Researcher: The target is the crossover junction endodeoxyribonuclease RuvC from Acidobacteriota.

Target sequence: MRILGIDPGSITTGYGIIDYERGRLALVDQGSISTPRGAELSERLGIIHEKLLVVIARTQPSSVAVETPFAGHNVKSLIQLAHARGVILLAIRSAQLEMFEYSPRSVKSAVVGYGGAEKEQVAKMVRMLLPGCASMKMTVDAADALAIAICHAHTAGTAARLKIRA

Starting binder sequence: MPPELSEEEIDAMSEDELYDYLYSRAPPSISEDTFRRMLEAFLGGIYSGTDDISDDGWEQVFEVLSSNPDAFRRFRELYLRR

The predicted pose of the binder on its target:
């Protein structure tokens, strides 16, 4: 199955696409969507939406995983994040893709085994789990997006195995 | 600290030899049973049956794997073939 992971942000949105098959993870693509310095919010949201649709069209994922906001953001930052999330959700819906949401703690637990892990530890494990990724230039946002995709791959794989054993 | 293995040495090792190498790098406080369960979680994404493992235990095993990335990657490659 092909999974698109998205790390939403109003200034920079990370994305990562992986293929998952019985514990095997393969990198398909990764990157970030940056908006111009000084651009108004509506213009930034338009760029995020447009470029995300291009990524979806190019990579053809079967499902999308997105990180939920966490309570540590201040109100202004949370509002800006919510705007970016809105256009991202619209793009996913417009492409008729199934979406799954994960908390930051769930992502960390699924990648490095515990929810209190530092982002650096998560990014390091992402590079170790994806063949060909070790020397690749990768933004923090792209690494976070790949971690979200891996979280979904592992969560879906675990749920399927538990159903069989029941 | 023992020297790191070369790529040629790692490529020549069996799955069992790679496991033994990785476990040899773990702190003495980590039991083999704990190490094996955590390693299997990192390899297959199966975290059920690991609720008794502390955050410190996870971090210690993560440090072993991240300090020996070529051995971990090769072990994972062999492990997943089956």
């Amino acid at each position: 199955m092909r999974i698109l992971g998205i790390d939403p942000g109003s200034i920079t949105t990370g994305y990562g696409i992986i293929d998952y098959e019985r514990g095997r993870l393969a990198l398909v693509d990764q990157g970030s969507i940056s908006t111009p310095r000084g651009a108004e919010l509506s213009e930034r949201l338009g760029i995020i939406h447009e470029k995300l649709l291009v990524v979806i069209a190019r990579t053809q994922p079967s499902s999308v995983a997105v990180e939920t906001p966490f309570a540590g953001h201040n109100v202004k930052s949370l509002i800006q994040l919510a705007h970016a999330r809105g256009v991202i959700l619209l793009a996913i819906r417009s492409a008729q893709l199934e979406m799954f949401e994960y908390s930051p703690r769930s992502v960390k637990s699924a990648v490095v085994g515990y929810g209190g892990a530092e982002k650096e530890q998560v990014a390091k494990m992402v590079r170790m789990l994806l063949p060909g990724c070790a020397s690749m230039k990768m933004t923090v946002d792209a690494a976070d997006a790949l971690a979200i995709a891996i979280c979904h791959a592992h969560t879906a794989g675990t749920a399927a195995r538990l159903k069989i054993r029941a | 600290m023992p020297p790191e293995l070369s790529e040629e040495e790692i490529d020549a090792m069996s799955e069992d030899e790679l496991y033994d190498y990785l476990y040899s790098r773990a702190p003495p406080s980590i039991s083999e049973d704990t190490f094996r369960r955590m390693l299997e979680a990192f390899l297959g994404g199966i975290y059920s049956g690991t609720d008794d493992i502390s955050d410190d235990g996870w971090e210690q095993v993560f440090e072993v794997l991240s300090s020996n990335p070529d051995a971990f990657r090769r072990f994972r490659e062999l492990y997943l073939r089956r």

Modeller: Nothing here is measured in a lab: the structures and the effect of each mutation are computed predictions.

Researcher: Is L65F better, worse or the same as the starting sequence for binding?

Modeller: Worse, in the prediction. Position 65 lies in the binder's fourth helix. Neither the leucine nor the bulkier phenylalanine version docks convincingly, so there are no reliable contacts to explain the drop.

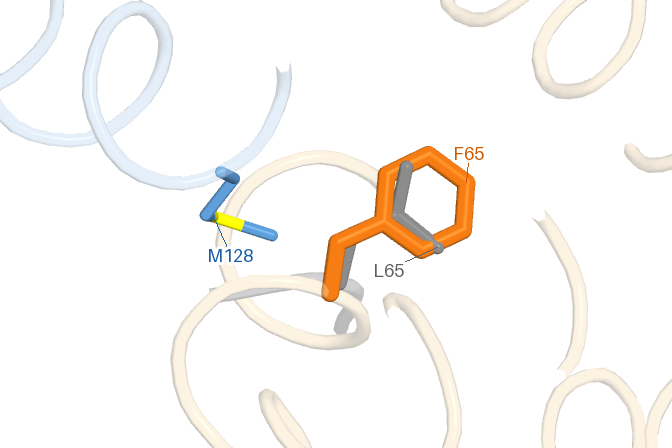
L65F near target M128, with the old side chain in gray, the new one in orange and target residues in blue, as in every close-up. The close-ups each come from a single predicted structure, whose polar contacts are dashed; the description keeps to bonds found in a majority of the models.

Researcher: Can R76Y be regarded as beneficial for engaging the target?

Modeller: No, it is predicted to be detrimental. It trades a flexible, positive side chain in the fifth helix for an aromatic ring, but with both placements uncertain, the cause is unclear. The parent sequence is unchanged.

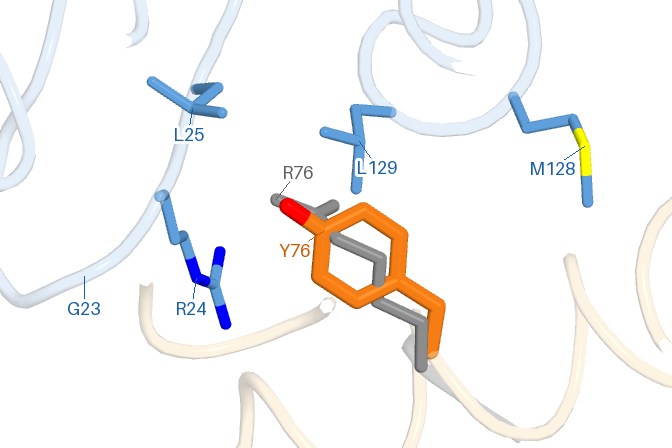
R76Y with target G23, R24, L25, M128 and L129.

Researcher: Is S66A an upgrade over the parent sequence?

Modeller: Yes, a predicted upgrade. The binder now has a credible pose, with A66 in the fourth helix resting against the target's K124. Alanine favors helices more than serine and may suit the lysine's hydrocarbon stem. S66A joins the parent sequence.

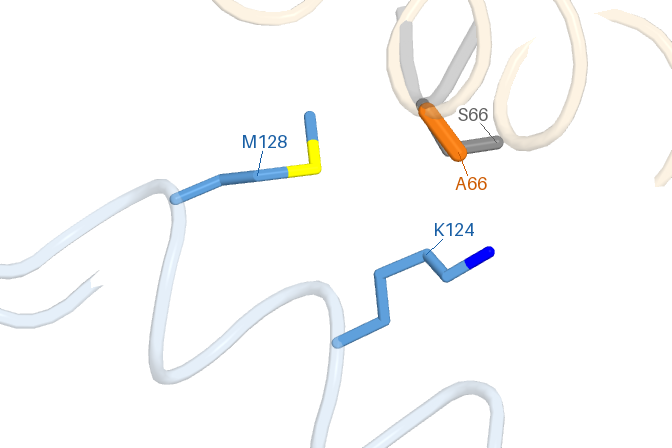
S66A with target K124 and M128.

Researcher: With R81A, does the binder become less sticky toward the target?

Modeller: Yes, it is modelled as less sticky. R81, late in the fifth helix, only grazes the target's R24, yet with alanine the pose becomes uncertain. So faint a contact hardly explains that. R81 stays for now.

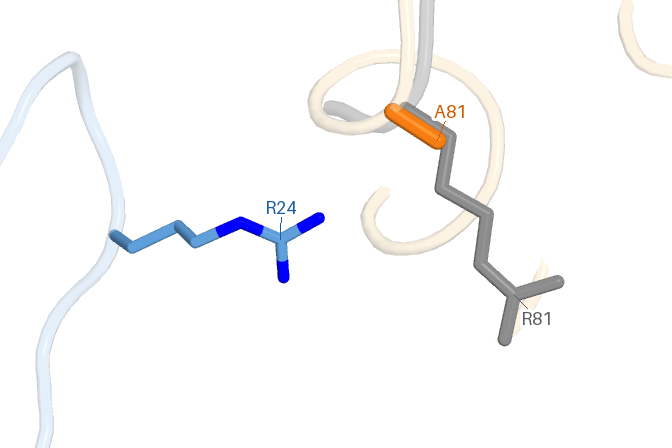
R81A with target R24.

Researcher: Would dropping L43A from the panel mean missing a better binder?

Modeller: Yes, it is predicted to bind far better, and enters the parent sequence. In the third helix, L43 brushes the target's I164, while A43 has no lasting contact. Binder Y19 leaves I164 and R165, and binder D20 loses its salt bridge to R165. Meanwhile, binder Y47 gains a hydrogen bond to the target's V111 backbone. The smaller side chain may let the binder settle differently, away from the target's tail.

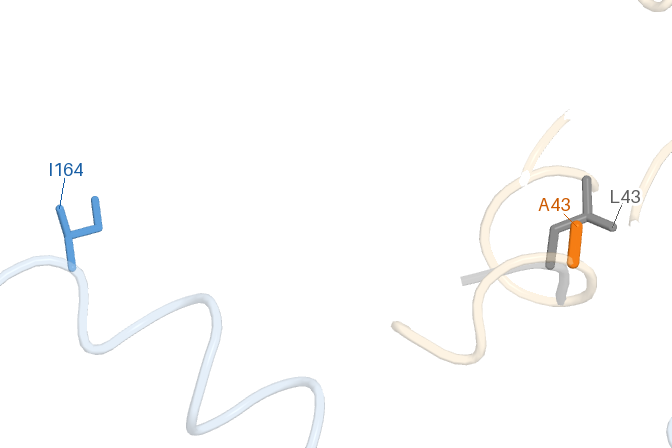
L43A with target I164.

Researcher: How does G45M compare with the parent sequence: better, worse or the same?

Modeller: Far worse, by prediction. G45 sits in a binder loop, just skimming the target's H154 and T158. With methionine there is no dependable pose. There may be little room for a side chain, or the loop may need glycine's backbone freedom.

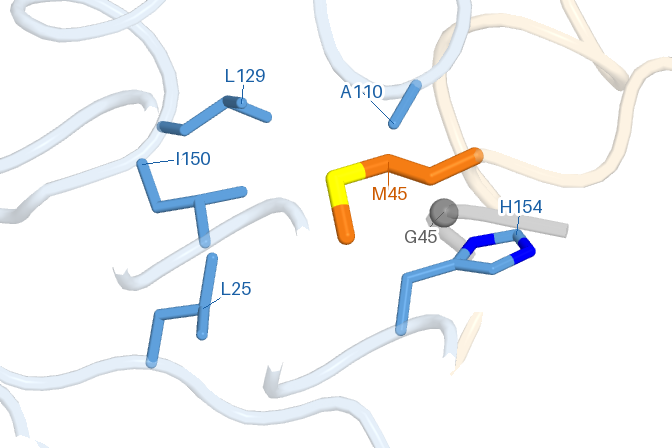
G45M with target L25, A110, L129, I150 and H154.

Researcher: Does F42W benefit engagement of the target?

Modeller: No, the computed effect is detrimental. F42, in the third helix, lies against the target's V112 and M125. Tryptophan keeps both and adds a hydrogen bond to the V112 backbone. Binder Y47 also gains V112, and binder F62 and L65 gain M128, but binder E59 loses Y114. The larger ring may shift the interface unfavorably despite the added contacts, so F42 stays.

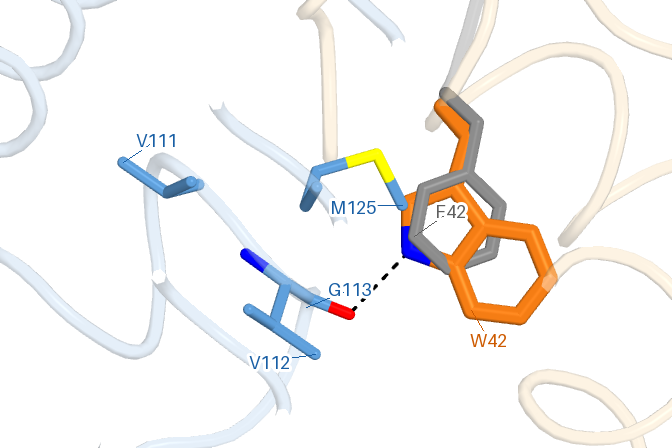
F42W with target V111, V112, G113 and M125.

Researcher: Would G45N be an upgrade?

Modeller: No, it is predicted to be a large downgrade. Asparagine, like methionine, leaves the binder without a reliable placement. Polar and nonpolar replacements both fare badly, which suggests that having no side chain is what suits this spot beside the target's H154 and T158.

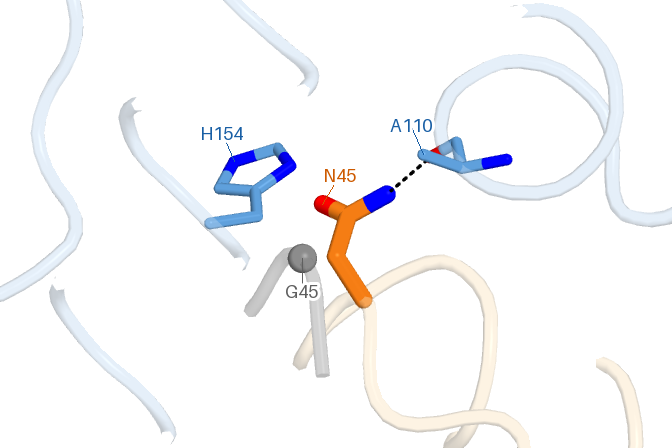
G45N with target A110 and H154.

Researcher: Does F42L make the binder less sticky?

Modeller: No, it is modelled as about equally sticky. Leucine keeps the target's V112 but loses M125, while binder Y47 gains a hydrogen bond to the A110 backbone. An aromatic ring seems dispensable if another suitably shaped hydrophobic group covers V112. The parent sequence keeps F42.

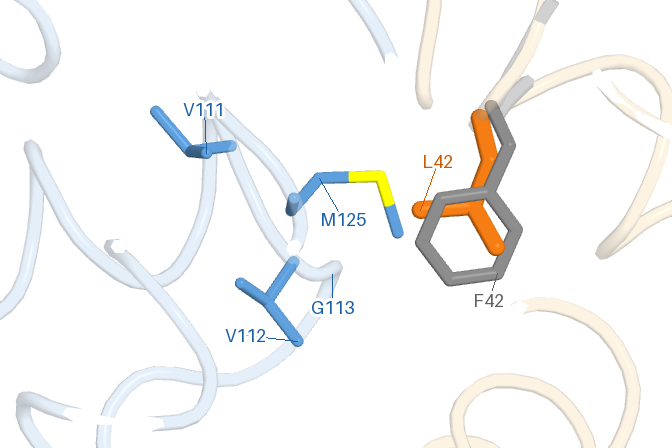
F42L with target V111, V112, G113 and M125.

Researcher: If I leave out R76A+R81Y, do I miss a better binder?

Modeller: No, predicted binding declines sharply. Binder R76 hydrogen-bonds to the target's G23 backbone and leans on L129, and alanine does neither. Y81 packs against target R24, replacing an arginine that sat near that like charge. Elsewhere, binder E59 loses Y114 and binder F62 loses V112. Losing the R76 anchor plausibly outweighs any relief of repulsion, though this design cannot separate the two mutations.

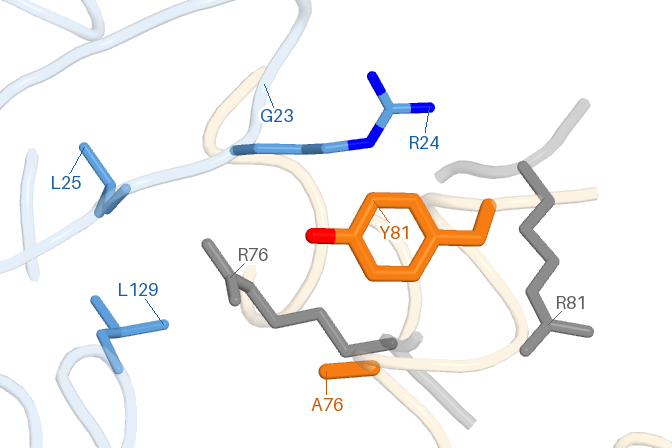
R76A+R81Y with target G23, R24, L25 and L129.

Researcher: Is R73I+R81A better, worse or the same for binding?

Modeller: Better, in the prediction, and both join the parent sequence. In the fifth helix, R73 has no consistent partner, whereas I73 packs on the target's M128, a good hydrophobic match. A81 only grazes target R24 and removes the nearby positive charge. R81A alone was unfavorable in an earlier background, but neither mutation is isolated in this one, so the credit belongs to the pair.

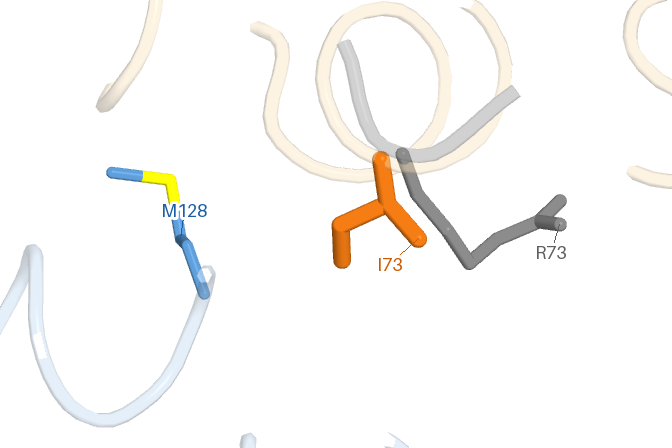
R73I, from R73I+R81A, with target M128.

Researcher: Can E59K be counted as beneficial?

Modeller: Yes, it is predicted to be beneficial, and is carried forward. Both glutamate and lysine at this fourth-helix position rest on the target's Y114, so the contacts do not explain the gain. Lysine's long stem and positive tip may suit the aromatic ring better.

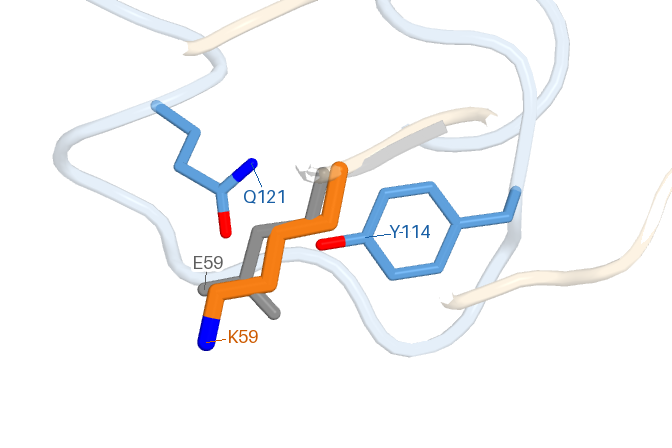
E59K with target Y114 and Q121.

Researcher: Is F42Y an upgrade on the parent sequence?

Modeller: No, it is a steep predicted downgrade, with no trustworthy pose. Tyrosine adds only a hydroxyl, but the target's V112 and M125 offer a greasy surface. With leucine tolerated and tryptophan unfavorable, the site seems to prefer wholly nonpolar side chains no larger than phenylalanine.

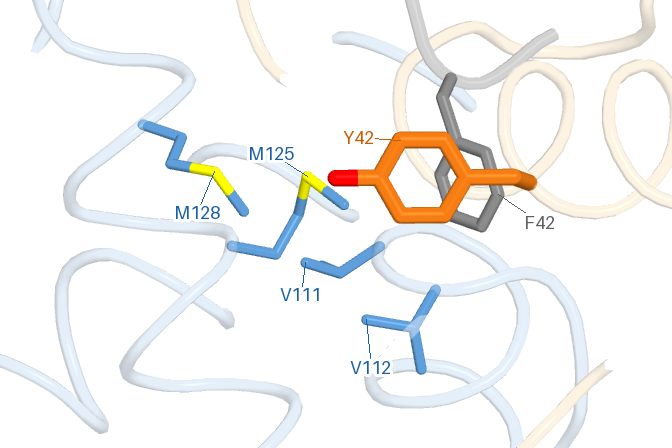
F42Y, laid onto the parent sequence's pose, with target V111, V112, M125 and M128.

Researcher: With Y47N+F62Y, does the binder become less sticky?

Modeller: Yes, far less sticky as modelled. Binder Y47, in a loop, covers the target's A110 and G113 and hydrogen-bonds to the V111 backbone. The shorter asparagine keeps none of this, and binder I46 loses target R161. In the fourth helix, Y62 retains phenylalanine's contacts with Q121, K124 and M125 and adds V112. The lost loop contacts are the likelier cause, but the new hydroxyl at 62 could also contribute.

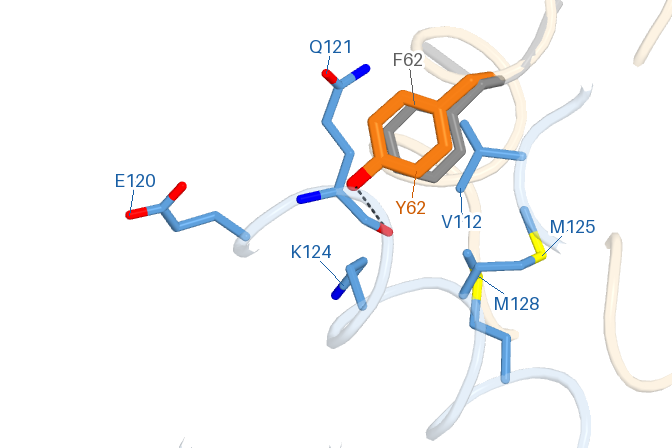
F62Y, from Y47N+F62Y, with target V112, E120, Q121, K124, M125 and M128.

Researcher: Would setting F72W aside mean missing a better binder?

Modeller: No, binding is expected to decline. From the fifth helix, F72 nestles against the target's M125, M128 and L129. Tryptophan keeps only M128, and binder I73 loses its own contact with that methionine. The larger ring probably fits this hydrophobic patch poorly and displaces its neighbor.

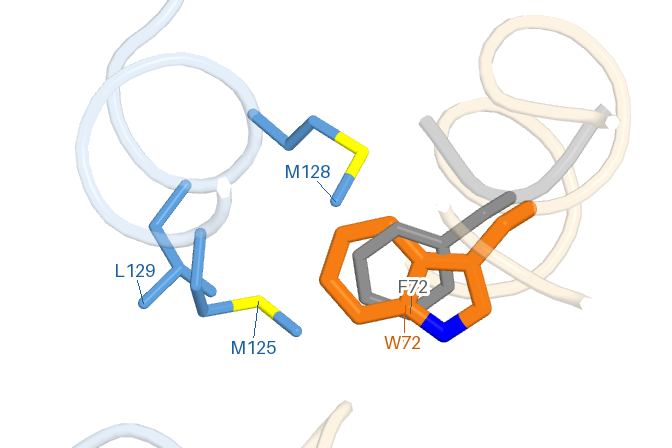
F72W with target M125, M128 and L129.

Researcher: Where does K59T stand against the parent sequence: better, worse or level?

Modeller: It is predicted to be far worse. Threonine hydrogen-bonds to the target's Y114 instead of packing on it, and binder Y47 gains V112. Lysine and glutamate both have the length to lie along the Y114 ring, which may matter more than a hydrogen bond. Threonine is also less comfortable in a helix. K59 stays.

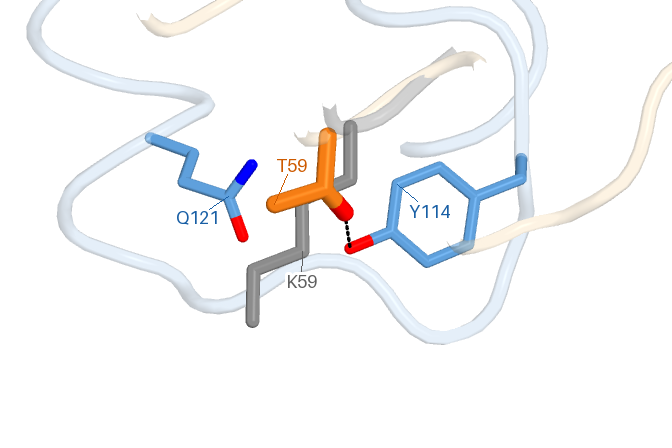
K59T with target Y114 and Q121.

Researcher: Can F42I+D55L be regarded as beneficial?

Modeller: No, the pair is predicted to be strongly detrimental, and the pose becomes unreliable. In the parent sequence, F42 meets the target's V112 and M125, and D55 in the fourth helix meets Y114. Isoleucine branches close to the backbone and may fit where leucine did only with strain, or position 55 may need a small polar residue. Either mutation could be responsible.

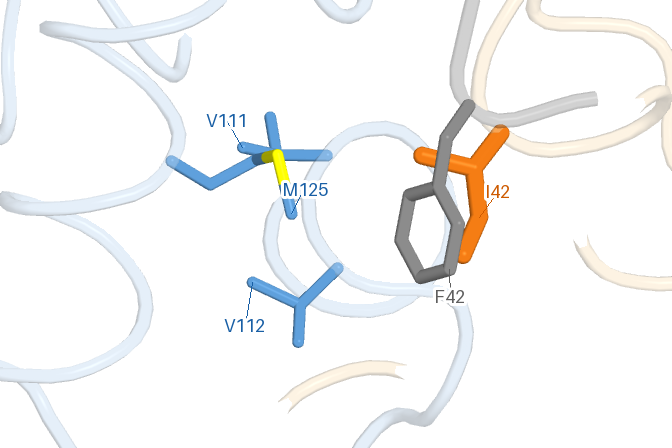
F42I, from F42I+D55L, with target V111, V112 and M125.

Researcher: Which design comes out best overall?

Modeller: The one carrying L43A+E59K+S66A+R73I+R81A. It is predicted to bind far better than the start, and its modelled interface is confident.

Final binder sequence: MPPELSEEEIDAMSEDELYDYLYSRAPPSISEDTFRRMLEAFAGGIYSGTDDISDDGWKQVFEVLASNPDAFIRFRELYLAR

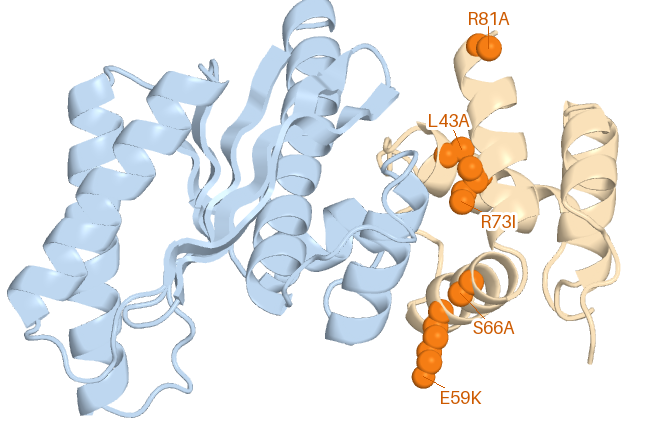
The final complex, with the target in pale blue, the binder in pale orange and side chains that differ from the start as orange spheres.

Researcher: What does this target want from a binder?

Modeller: The predictions favor hydrophobic cover for the target's V112, M125, M128 and L129. That means phenylalanine or leucine at binder position 42, phenylalanine at 72, and F62 lying across Q121, K124 and M125. Binder P69 and I73 add packing on M128.

Around that core, they favor binder Y47 hydrogen-bonding to the V111 backbone, with I46 against target R161. Binder D55, W58 and K59 gather around target Y114, with lysine the best of the residues tried at 59. At the other edge, binder R76 hydrogen-bonds to the G23 and L129 backbones, and L80 rests on G23 and R24. Small residues are preferred at binder positions 43, 45 and 66: alanine, glycine and alanine, respectively.

The predictions argue against methionine or asparagine at 45, tyrosine or tryptophan at 42, tryptophan at 72 and threonine at 59. Replacing Y47 or R76 also looks risky, although the evidence comes mainly from paired mutations. An extra hydrogen bond is no guarantee of better predicted binding when it comes with a poorer fit.